The starting design was an 80-residue minibinder that laid its second and third helices against an NAD-binding protein from Bifidobacterium psychraerophilum. All structures and binding effects described here came from computation, and none was tested by experiment.

Target sequence: MDAISKKLVHCGAQVGDGTAVKLACNLWLGCITAAACQSVKVLERQHVNPQLFLDVIAGGTSDSPYAHIKGGKAISEDYSPQFEVSALEKDLSLMKSVMESVGFRSDLLSLVMDLYAQSDDKGHAHDDISAVATSFE

Starting design: MSRFEEVRRLAEETKSLAEEGGSPFIVGMAEFFMGQLDKAEEVADEDPEKLDESIDDADWFVEHFRPVAEQLYEEARRNQ

Predicted complex (target, then binder):
Amino acid sequence: MDAISKKLVHCGAQVGDGTAVKLACNLWLGCITAAACQSVKVLERQHVNPQLFLDVIAGGTSDSPYAHIKGGKAISEDYSPQFEVSALEKDLSLMKSVMESVGFRSDLLSLVMDLYAQSDDKGHAHDDISAVATSFE
Amino acid sequence: MSRFEEVRRLAEETKSLAEEGGSPFIVGMAEFFMGQLDKAEEVADEDPEKLDESIDDADWFVEHFRPVAEQLYEEARRNQ
Repeated sequence: MDAISKKLVHCGAQVGDGTAVKLACNLWLGCITAAACQSVKVLERQHVNPQLFLDVIAGGTSDSPYAHIKGGKAISEDYSPQFEVSALEKDLSLMKSVMESVGFRSDLLSLVMDLYAQSDDKGHAHDDISAVATSFE
Repeated sequence: MSRFEEVRRLAEETKSLAEEGGSPFIVGMAEFFMGQLDKAEEVADEDPEKLDESIDDADWFVEHFRPVAEQLYEEARRNQ
């Protein structure tokens, strides 16, 4: 059991500030990636060049460099890992436990977890989290 | 080199790559996790589990963001 899981068991839901921020970043990254991949895949289904989505958001207030990296990987179907699906699933599960322990709503987290679980079920556990794109195929 | 020193060095390097690659978000994360490492080191005698936790967090950051920072850095170099 890693240090985070041990603290959760021993002290209930209390984690240090760094771990709390890490888990929030994990949720954020999971959401950015899933949203970018969904936009890419819905455009592909419509036979629209999905690069146009990335071009439109580039440099704007809704832009994210992470969306370009992960959206690009989804477009090229290059799922060589920078961040594995299984690693994100583990951290999202820990975040869900933290949310439940403080009575915090987890609807968005649960939806995002399900998308990554579907990609895992298709054999992408050790591929990059951009493989969540396969959950929109 | 200790685990603390190694992960802090790698976080600093990741920050430098992200500065060149134009990612204020990765830079901000690097600064945050290095700050957490430094705080945890100050109290390591009293709370060694806090130091272990902060090392694991910074290691997570390096593992998952160094490849992204490298890609952004390489892209920035190609465009210049």

On the binder's second helix, F25, M29, F32, F33 and Q36 lined a target helix, meeting W28, C25, V21, K22 and G18. On the third, D57 hydrogen-bonded to target T19 and formed a salt bridge with K22, while E53 bonded to the target's K7 and G16 backbone. Binder W60 lay against target K22, N26 and F83, with a hydrogen bond to N26. Further along, binder residues from H64 to L72 covered the target's L29, Y66, I69, Q82 and F83.

Each step made one or more swaps in the binder and was compared with the reference, the best design up to that point.

The first step, F32M+F33Y, ranked worse than the starting design. Binder F32 had rested on target G18 and V21, and F33 on K22. Methionine gave up a flat ring and tyrosine added a hydroxyl, but the variant could not be placed confidently on the target, so neither effect could be traced.

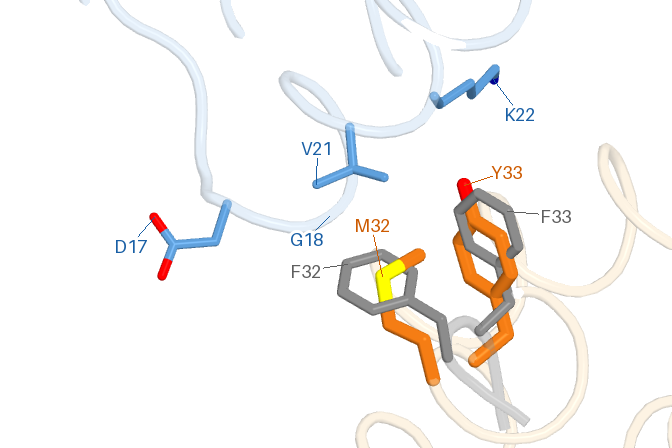
F32M+F33Y beside target D17, G18, V21 and K22, with old side chains in gray, new ones in orange and target residues in blue. These views use one predicted model apiece and draw its polar contacts as dashes; the discussion ignores those that don't recur across predictions.

Q36M+E41A+V68E was predicted to bind more weakly. Binder Q36 had touched target G18 and V68 had touched Q82, whereas E41 had no lasting contact. The swaps removed an amide from one end of the interface and put a charge at the other. With no reliable pose, their separate costs remained unknown.

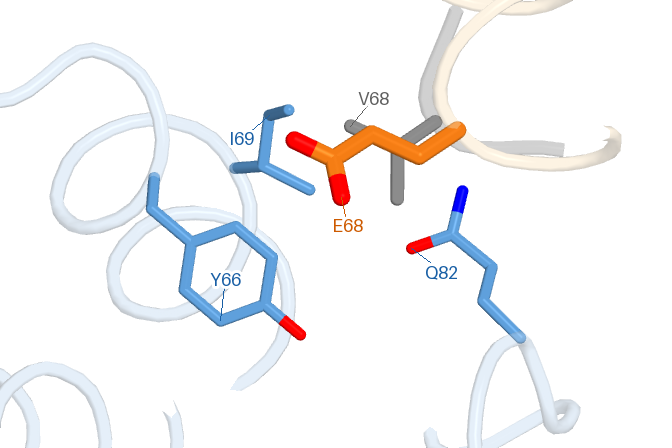
V68E with target Y66, I69 and Q82.

H64V ranked far better and became the reference. Both the histidine and the valine lay against target F83, so the gain did not come from a new partner. A small nonpolar side chain probably suited that aromatic surface better than an imidazole, whose nitrogens need hydrogen-bond partners when buried. As the only swap, it could take the credit.

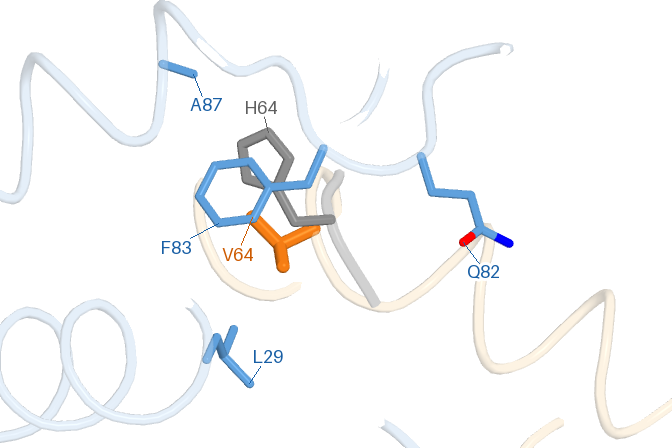
H64V with target L29, Q82, F83 and A87.

K39A+D57S ranked worse. Binder position 39 made no stable contact as either residue. S57 kept a hydrogen bond to target T19 and touched G18, but lost the aspartate's bond to the T19 backbone and its salt bridge with K22. Binder Q36 also left G18. The shorter, uncharged serine seemed the likelier cause.

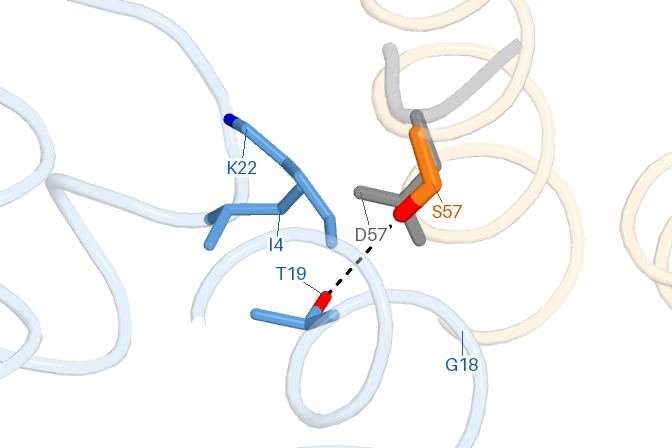
D57S with target I4, G18, T19 and K22.

With F32L, predicted binding was far weaker. The binder's phenylalanine had covered target G18 and V21, and the leucine variant had no dependable pose. Glycine leaves a helix backbone exposed, and a flat ring can probably lie on such a surface more closely than a branched side chain can.

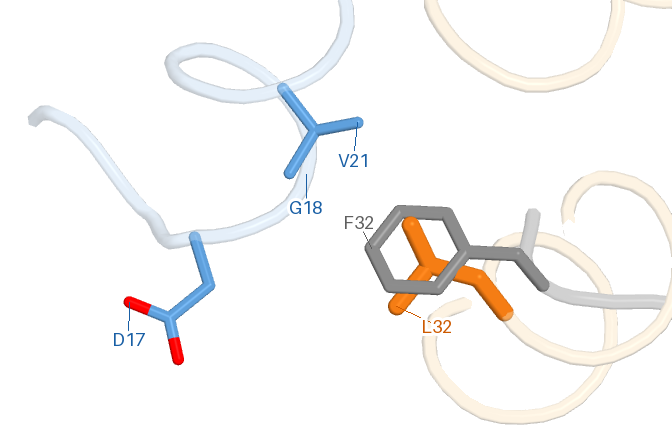
F32L with target D17, G18 and V21.

K50L+F65L was predicted to bind more tightly and was carried forward. Binder position 50 had no consistent contact before or after. L65 kept the phenylalanine's contact with target Y66 but gave up L29, which binder W60 now reached, while binder L72 gained target P65. The smaller residue may have let the third helix settle closer, though the two swaps were not tested apart.

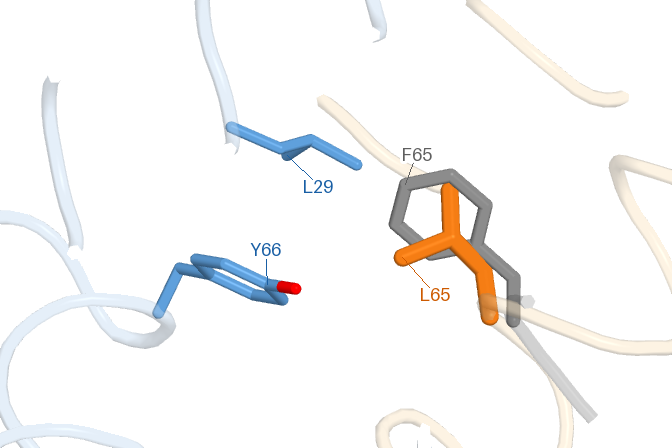
F65L with target L29 and Y66.

F32Y+D57T ranked about the same, leaving the reference in place. Binder Y32 kept target V21 but lost G18, as did Q36. T57 still rested on target T19 and K22, without the aspartate's hydrogen bonds or salt bridge. Binder E53, however, gained hydrogen bonds to the T19 side chain and backbone and a contact with G16, which may have made up for the loss.

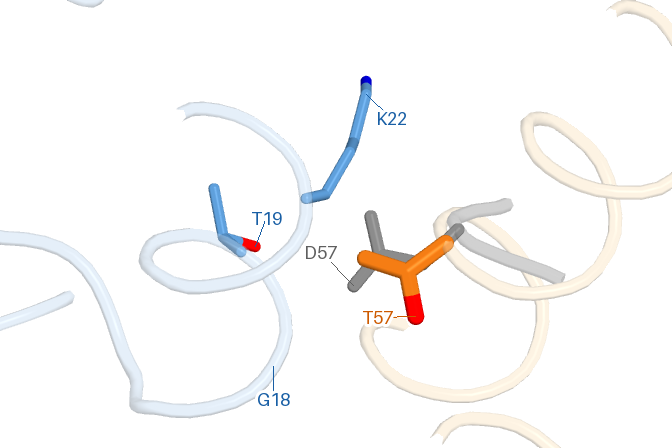
D57T with target G18, T19 and K22.

M29G+F32W+E53D ranked far worse. Binder G29 lost the methionine's contact with target C25, W32 met V21 but no longer G18, and D53 only grazed T19. Binder Q36 left G18 too, and new contacts from W60 to target C25 and L65 to target L29 did not compensate. Glycine may have loosened the binder helix, or the larger ring may have fitted poorly.

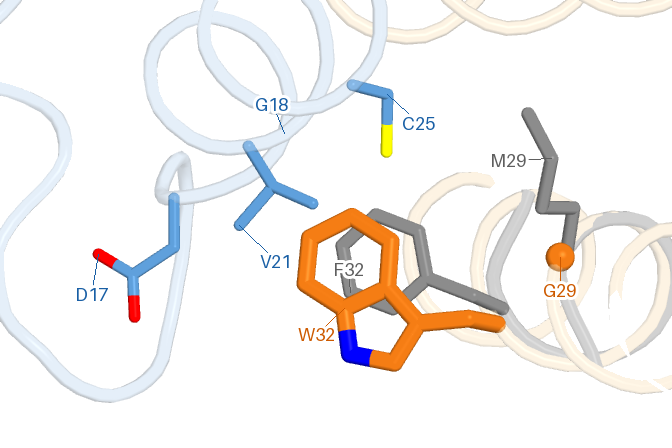
F32W and M29G with target D17, G18, V21 and C25.

Much weaker binding was predicted for F25H+F33I+V68A. In the reference, binder F25 met target W28 and L29, F33 met K22, and V68 met Y66. Each swap shrank a nonpolar side chain or made it more polar, plausibly thinning the interface in several places, but the modeled complex was too uncertain to confirm this.

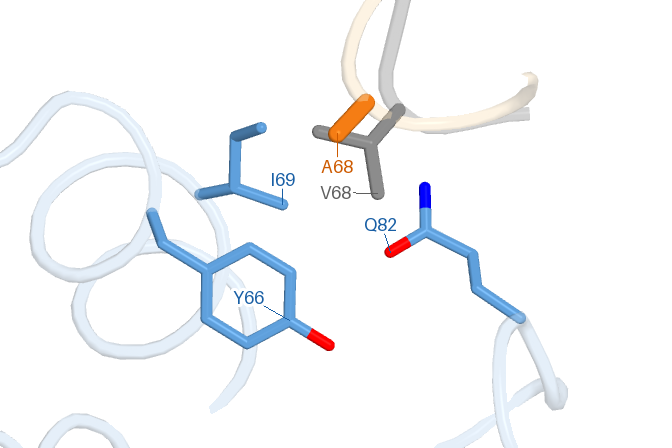
V68A with target Y66, I69 and Q82.

M29F+P67L+V68H also ranked far worse. Binder M29, P67 and V68 had touched target C25, Q82 and Y66, respectively. All three replacements were bulkier, and losing the proline could also have changed the shape of the third helix. Crowding was possible, although no trustworthy pose emerged to show it.

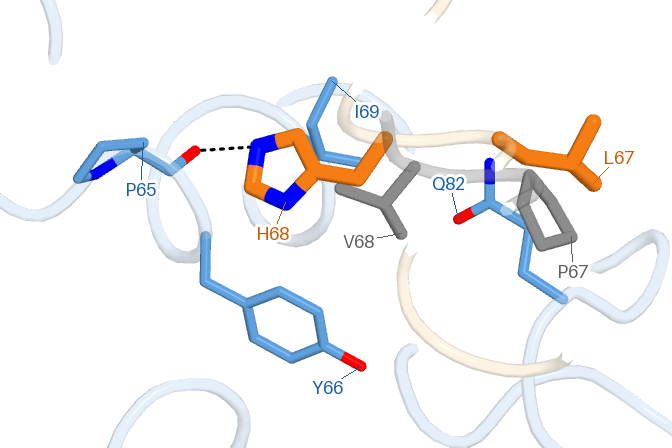
V68H and P67L with target P65, Y66, I69 and Q82.

F32Y+E53M+P67A was predicted to bind far more weakly, and its placement was uncertain. It altered the binder's ring over target G18 and V21, the glutamate brushing G16 and T19, and the proline against Q82. F32Y had been tolerated earlier, when E53 bonded to T19. Methionine could not supply those bonds, though P67A may have mattered as well.

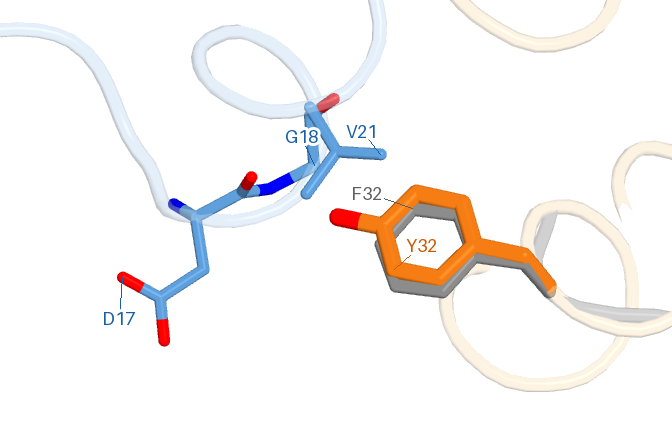
F32Y with target D17, G18 and V21, the variant laid onto the earlier design's pose.

F32L, now tried on the reference containing K50L+F65L, again ranked far worse. This time the model showed the leucine retaining target V21 but missing G18. At the other end, binder V68 gained target I69 and L65 lost Y66. This supported the inference that position 32 needed more than hydrophobicity, with the ring's breadth helping it reach G18.

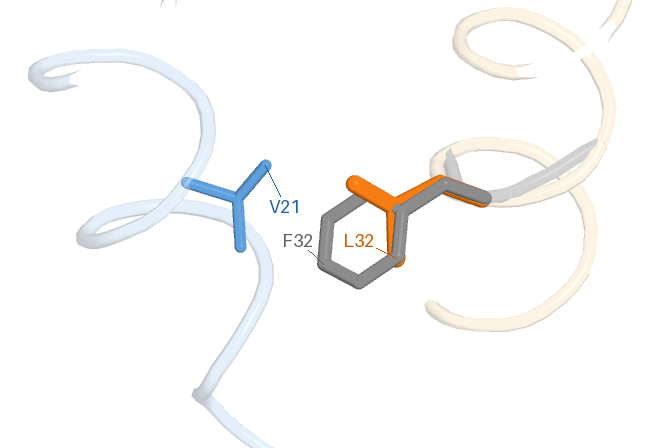
F32L with target V21, the old binder laid onto the new pose.

D57N+V68E+L72I ranked far below the reference. Binder N57 kept a hydrogen bond to target T19, and E53 gained one, but the salt bridge with K22 disappeared. E68 touched target Y66, I69 and Q82 and paired with K70, yet sat near the like-charged D128. I72 held target I69 but lost P65, while binder W60 left L29 and L65 left Y66. The new salt bridge apparently could not offset these combined costs.

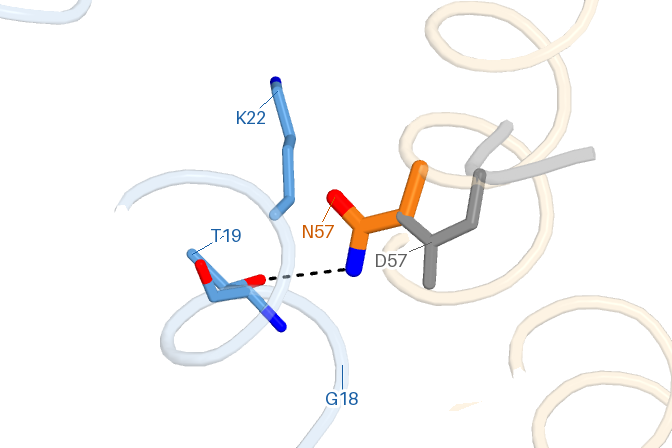
D57N with target G18, T19 and K22.

S23D+M29A+K39A ranked better and became the reference. Binder D23, in a loop, just brushed target P65. A29 gave up target C25, which binder W60 picked up, and binder F25 lost target W28. A39 rested on target V15, where the lysine had made no lasting contact. Trimming two long side chains may have allowed a closer approach while preserving the helix, which alanine favors, but no swap was isolated.

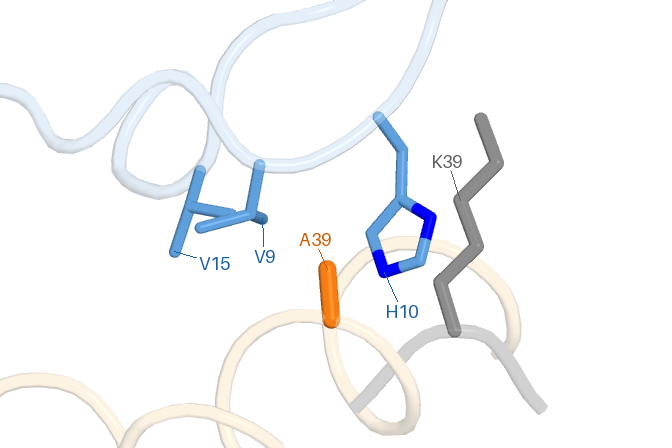
K39A with target V9, H10 and V15.

For E42I+D57Y, the prediction was far weaker binding. Binder I42 gained target I4, and F25 regained W28. Y57 lay against target G18, T19 and K22 but made none of the aspartate's hydrogen bonds or its salt bridge, and binder W60 lost C25. Extra nonpolar contact appeared to be a poor trade for those polar interactions.

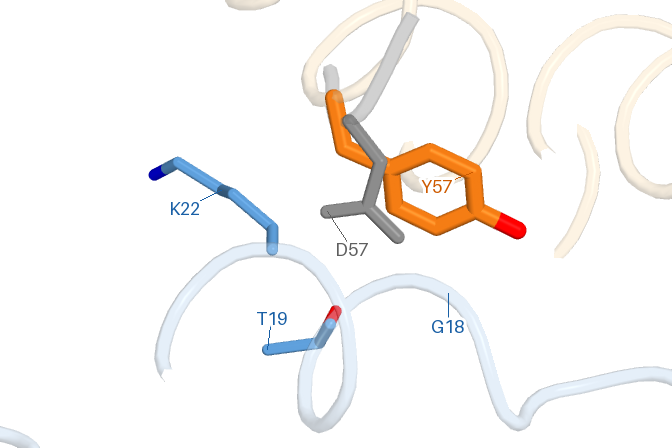
D57Y with target G18, T19 and K22.

F25M+A39I+P67F ranked far worse. Binder F25 had covered target C25 and L29, A39 had met V15, and P67 had met Q82. The swaps removed one ring and added bulk at two positions held by compact residues. The pose was unreliable, so the contacts offered no explanation.

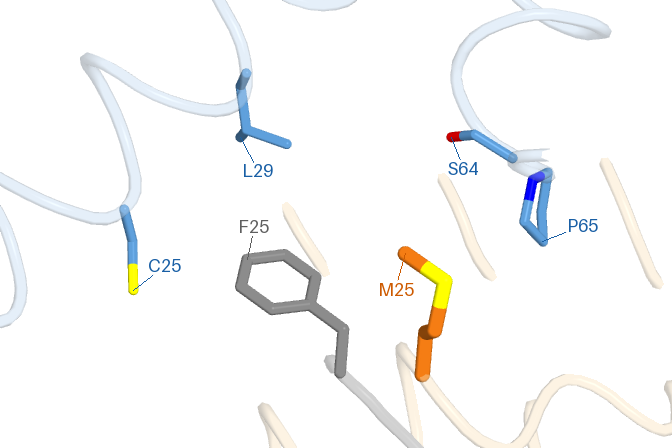
F25M with target C25, L29, S64 and P65.

E42H+D57Y+W60T was predicted to bind much more weakly and gave no convincing complex. Binder E42 had made no regular contact, but D57 had bonded to target T19 and K22, and W60 had spanned K22, C25, N26 and L29 while hydrogen-bonding to N26. Threonine was too small to cover that surface, so the variant probably lost two neighboring anchors at once.

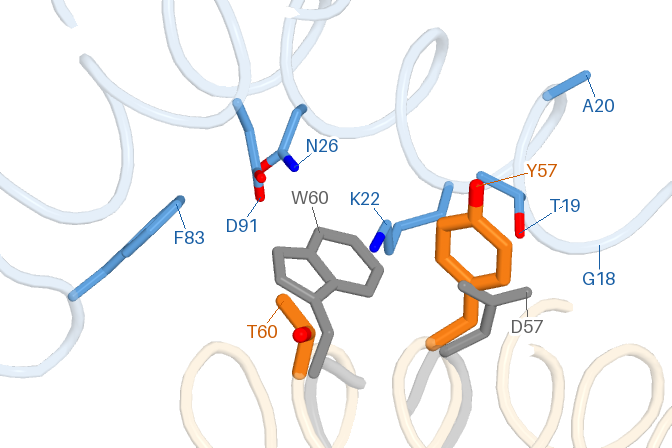
W60T and D57Y with target G18, T19, A20, K22, N26, F83 and D91, the variant laid onto the earlier design's pose.

F32Y+A39V+L72I ranked worse. Binder Y32 kept target G18 and V21 but lost D17, V39 met C11 instead of V15, and I72 again kept I69 without P65. Binder Q36 also lost hydrogen bonds to the backbone of target Q14 and G18. The added bulk on either side of Q36 may have pushed it out of position.

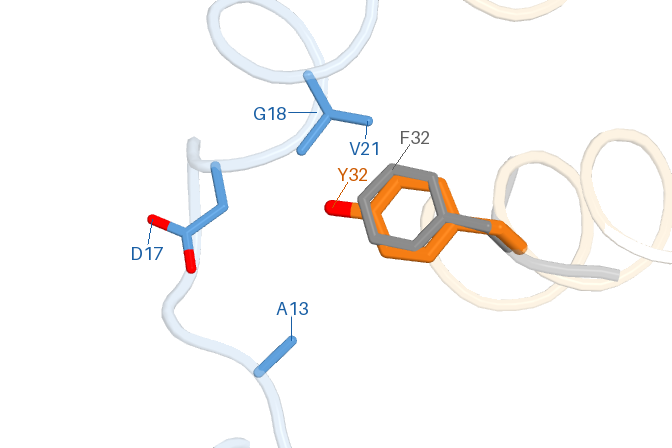
F32Y with target A13, D17, G18 and V21.

Weaker binding was predicted for Q36M+E42A+L65F. In the reference, the amide of binder Q36 bonded to the backbone of target Q14, G16, D17 and G18, whereas M36 merely touched Q14. Position 42 stayed clear of the target. Binder F65 rested on target L29, which the leucine had only skimmed, while F25 lost it. The missing backbone bonds were a likely cost, though reversing F65L could have contributed.

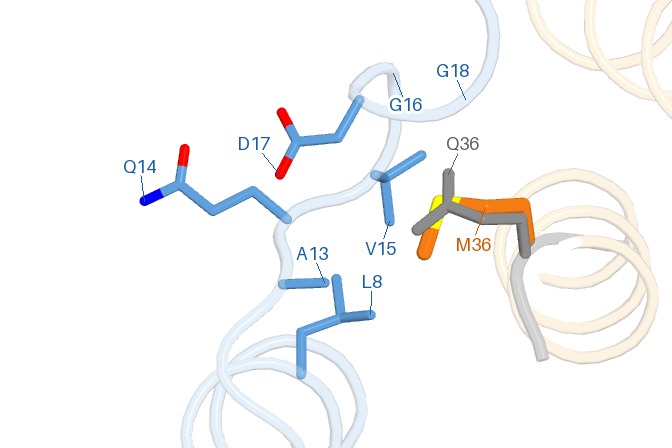
Q36M with target L8, A13, Q14, V15, G16, D17 and G18.

The best design overall carried S23D+M29A+K39A+K50L+H64V+F65L. It ranked far better than the start, and its interface was modeled with confidence.

Final design: MSRFEEVRRLAEETKSLAEEGGDPFIVGAAEFFMGQLDAAEEVADEDPELLDESIDDADWFVEVLRPVAEQLYEEARRNQ

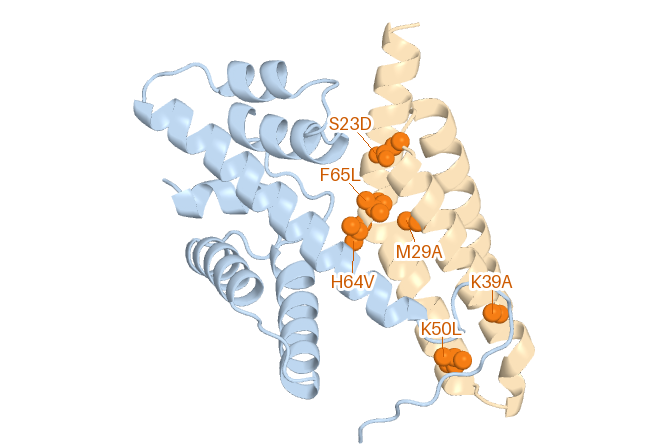
The whole final complex, with the target in pale blue, the binder in pale orange and side chains that differ from the start as orange spheres.

Against this target, the predictions favored a nonpolar face with a few well-placed polar groups. The clearest single-swap evidence supported phenylalanine at binder position 32, over target G18 and V21, and a small nonpolar valine at 64, against F83. The final model also relied on binder W60 spanning target K22 to L29, Q36 bonding to the backbone from Q14 to G18, and D57 engaging T19 and K22. Threonine at 57 was tolerated in a variant where E53 took over the bonds to T19.

On evidence from combined swaps, the predictions also favored alanine at binder positions 29 and 39 and leucine at 50 and 65, with A39 and L50 both meeting target V15. Binder F25 and F33 kept their rings against the target helix, while P67, V68, Q71 and L72 covered the patch formed by target P65, Y66, I69 and Q82.

The clearest swap to avoid was leucine at binder position 32. Designs also ranked worse whenever they carried tyrosine at 57, glutamate at 68, isoleucine at 72, a replacement for Q36, W60 or P67, or a branched side chain at 39, although other swaps always came with these and may have shared the cost.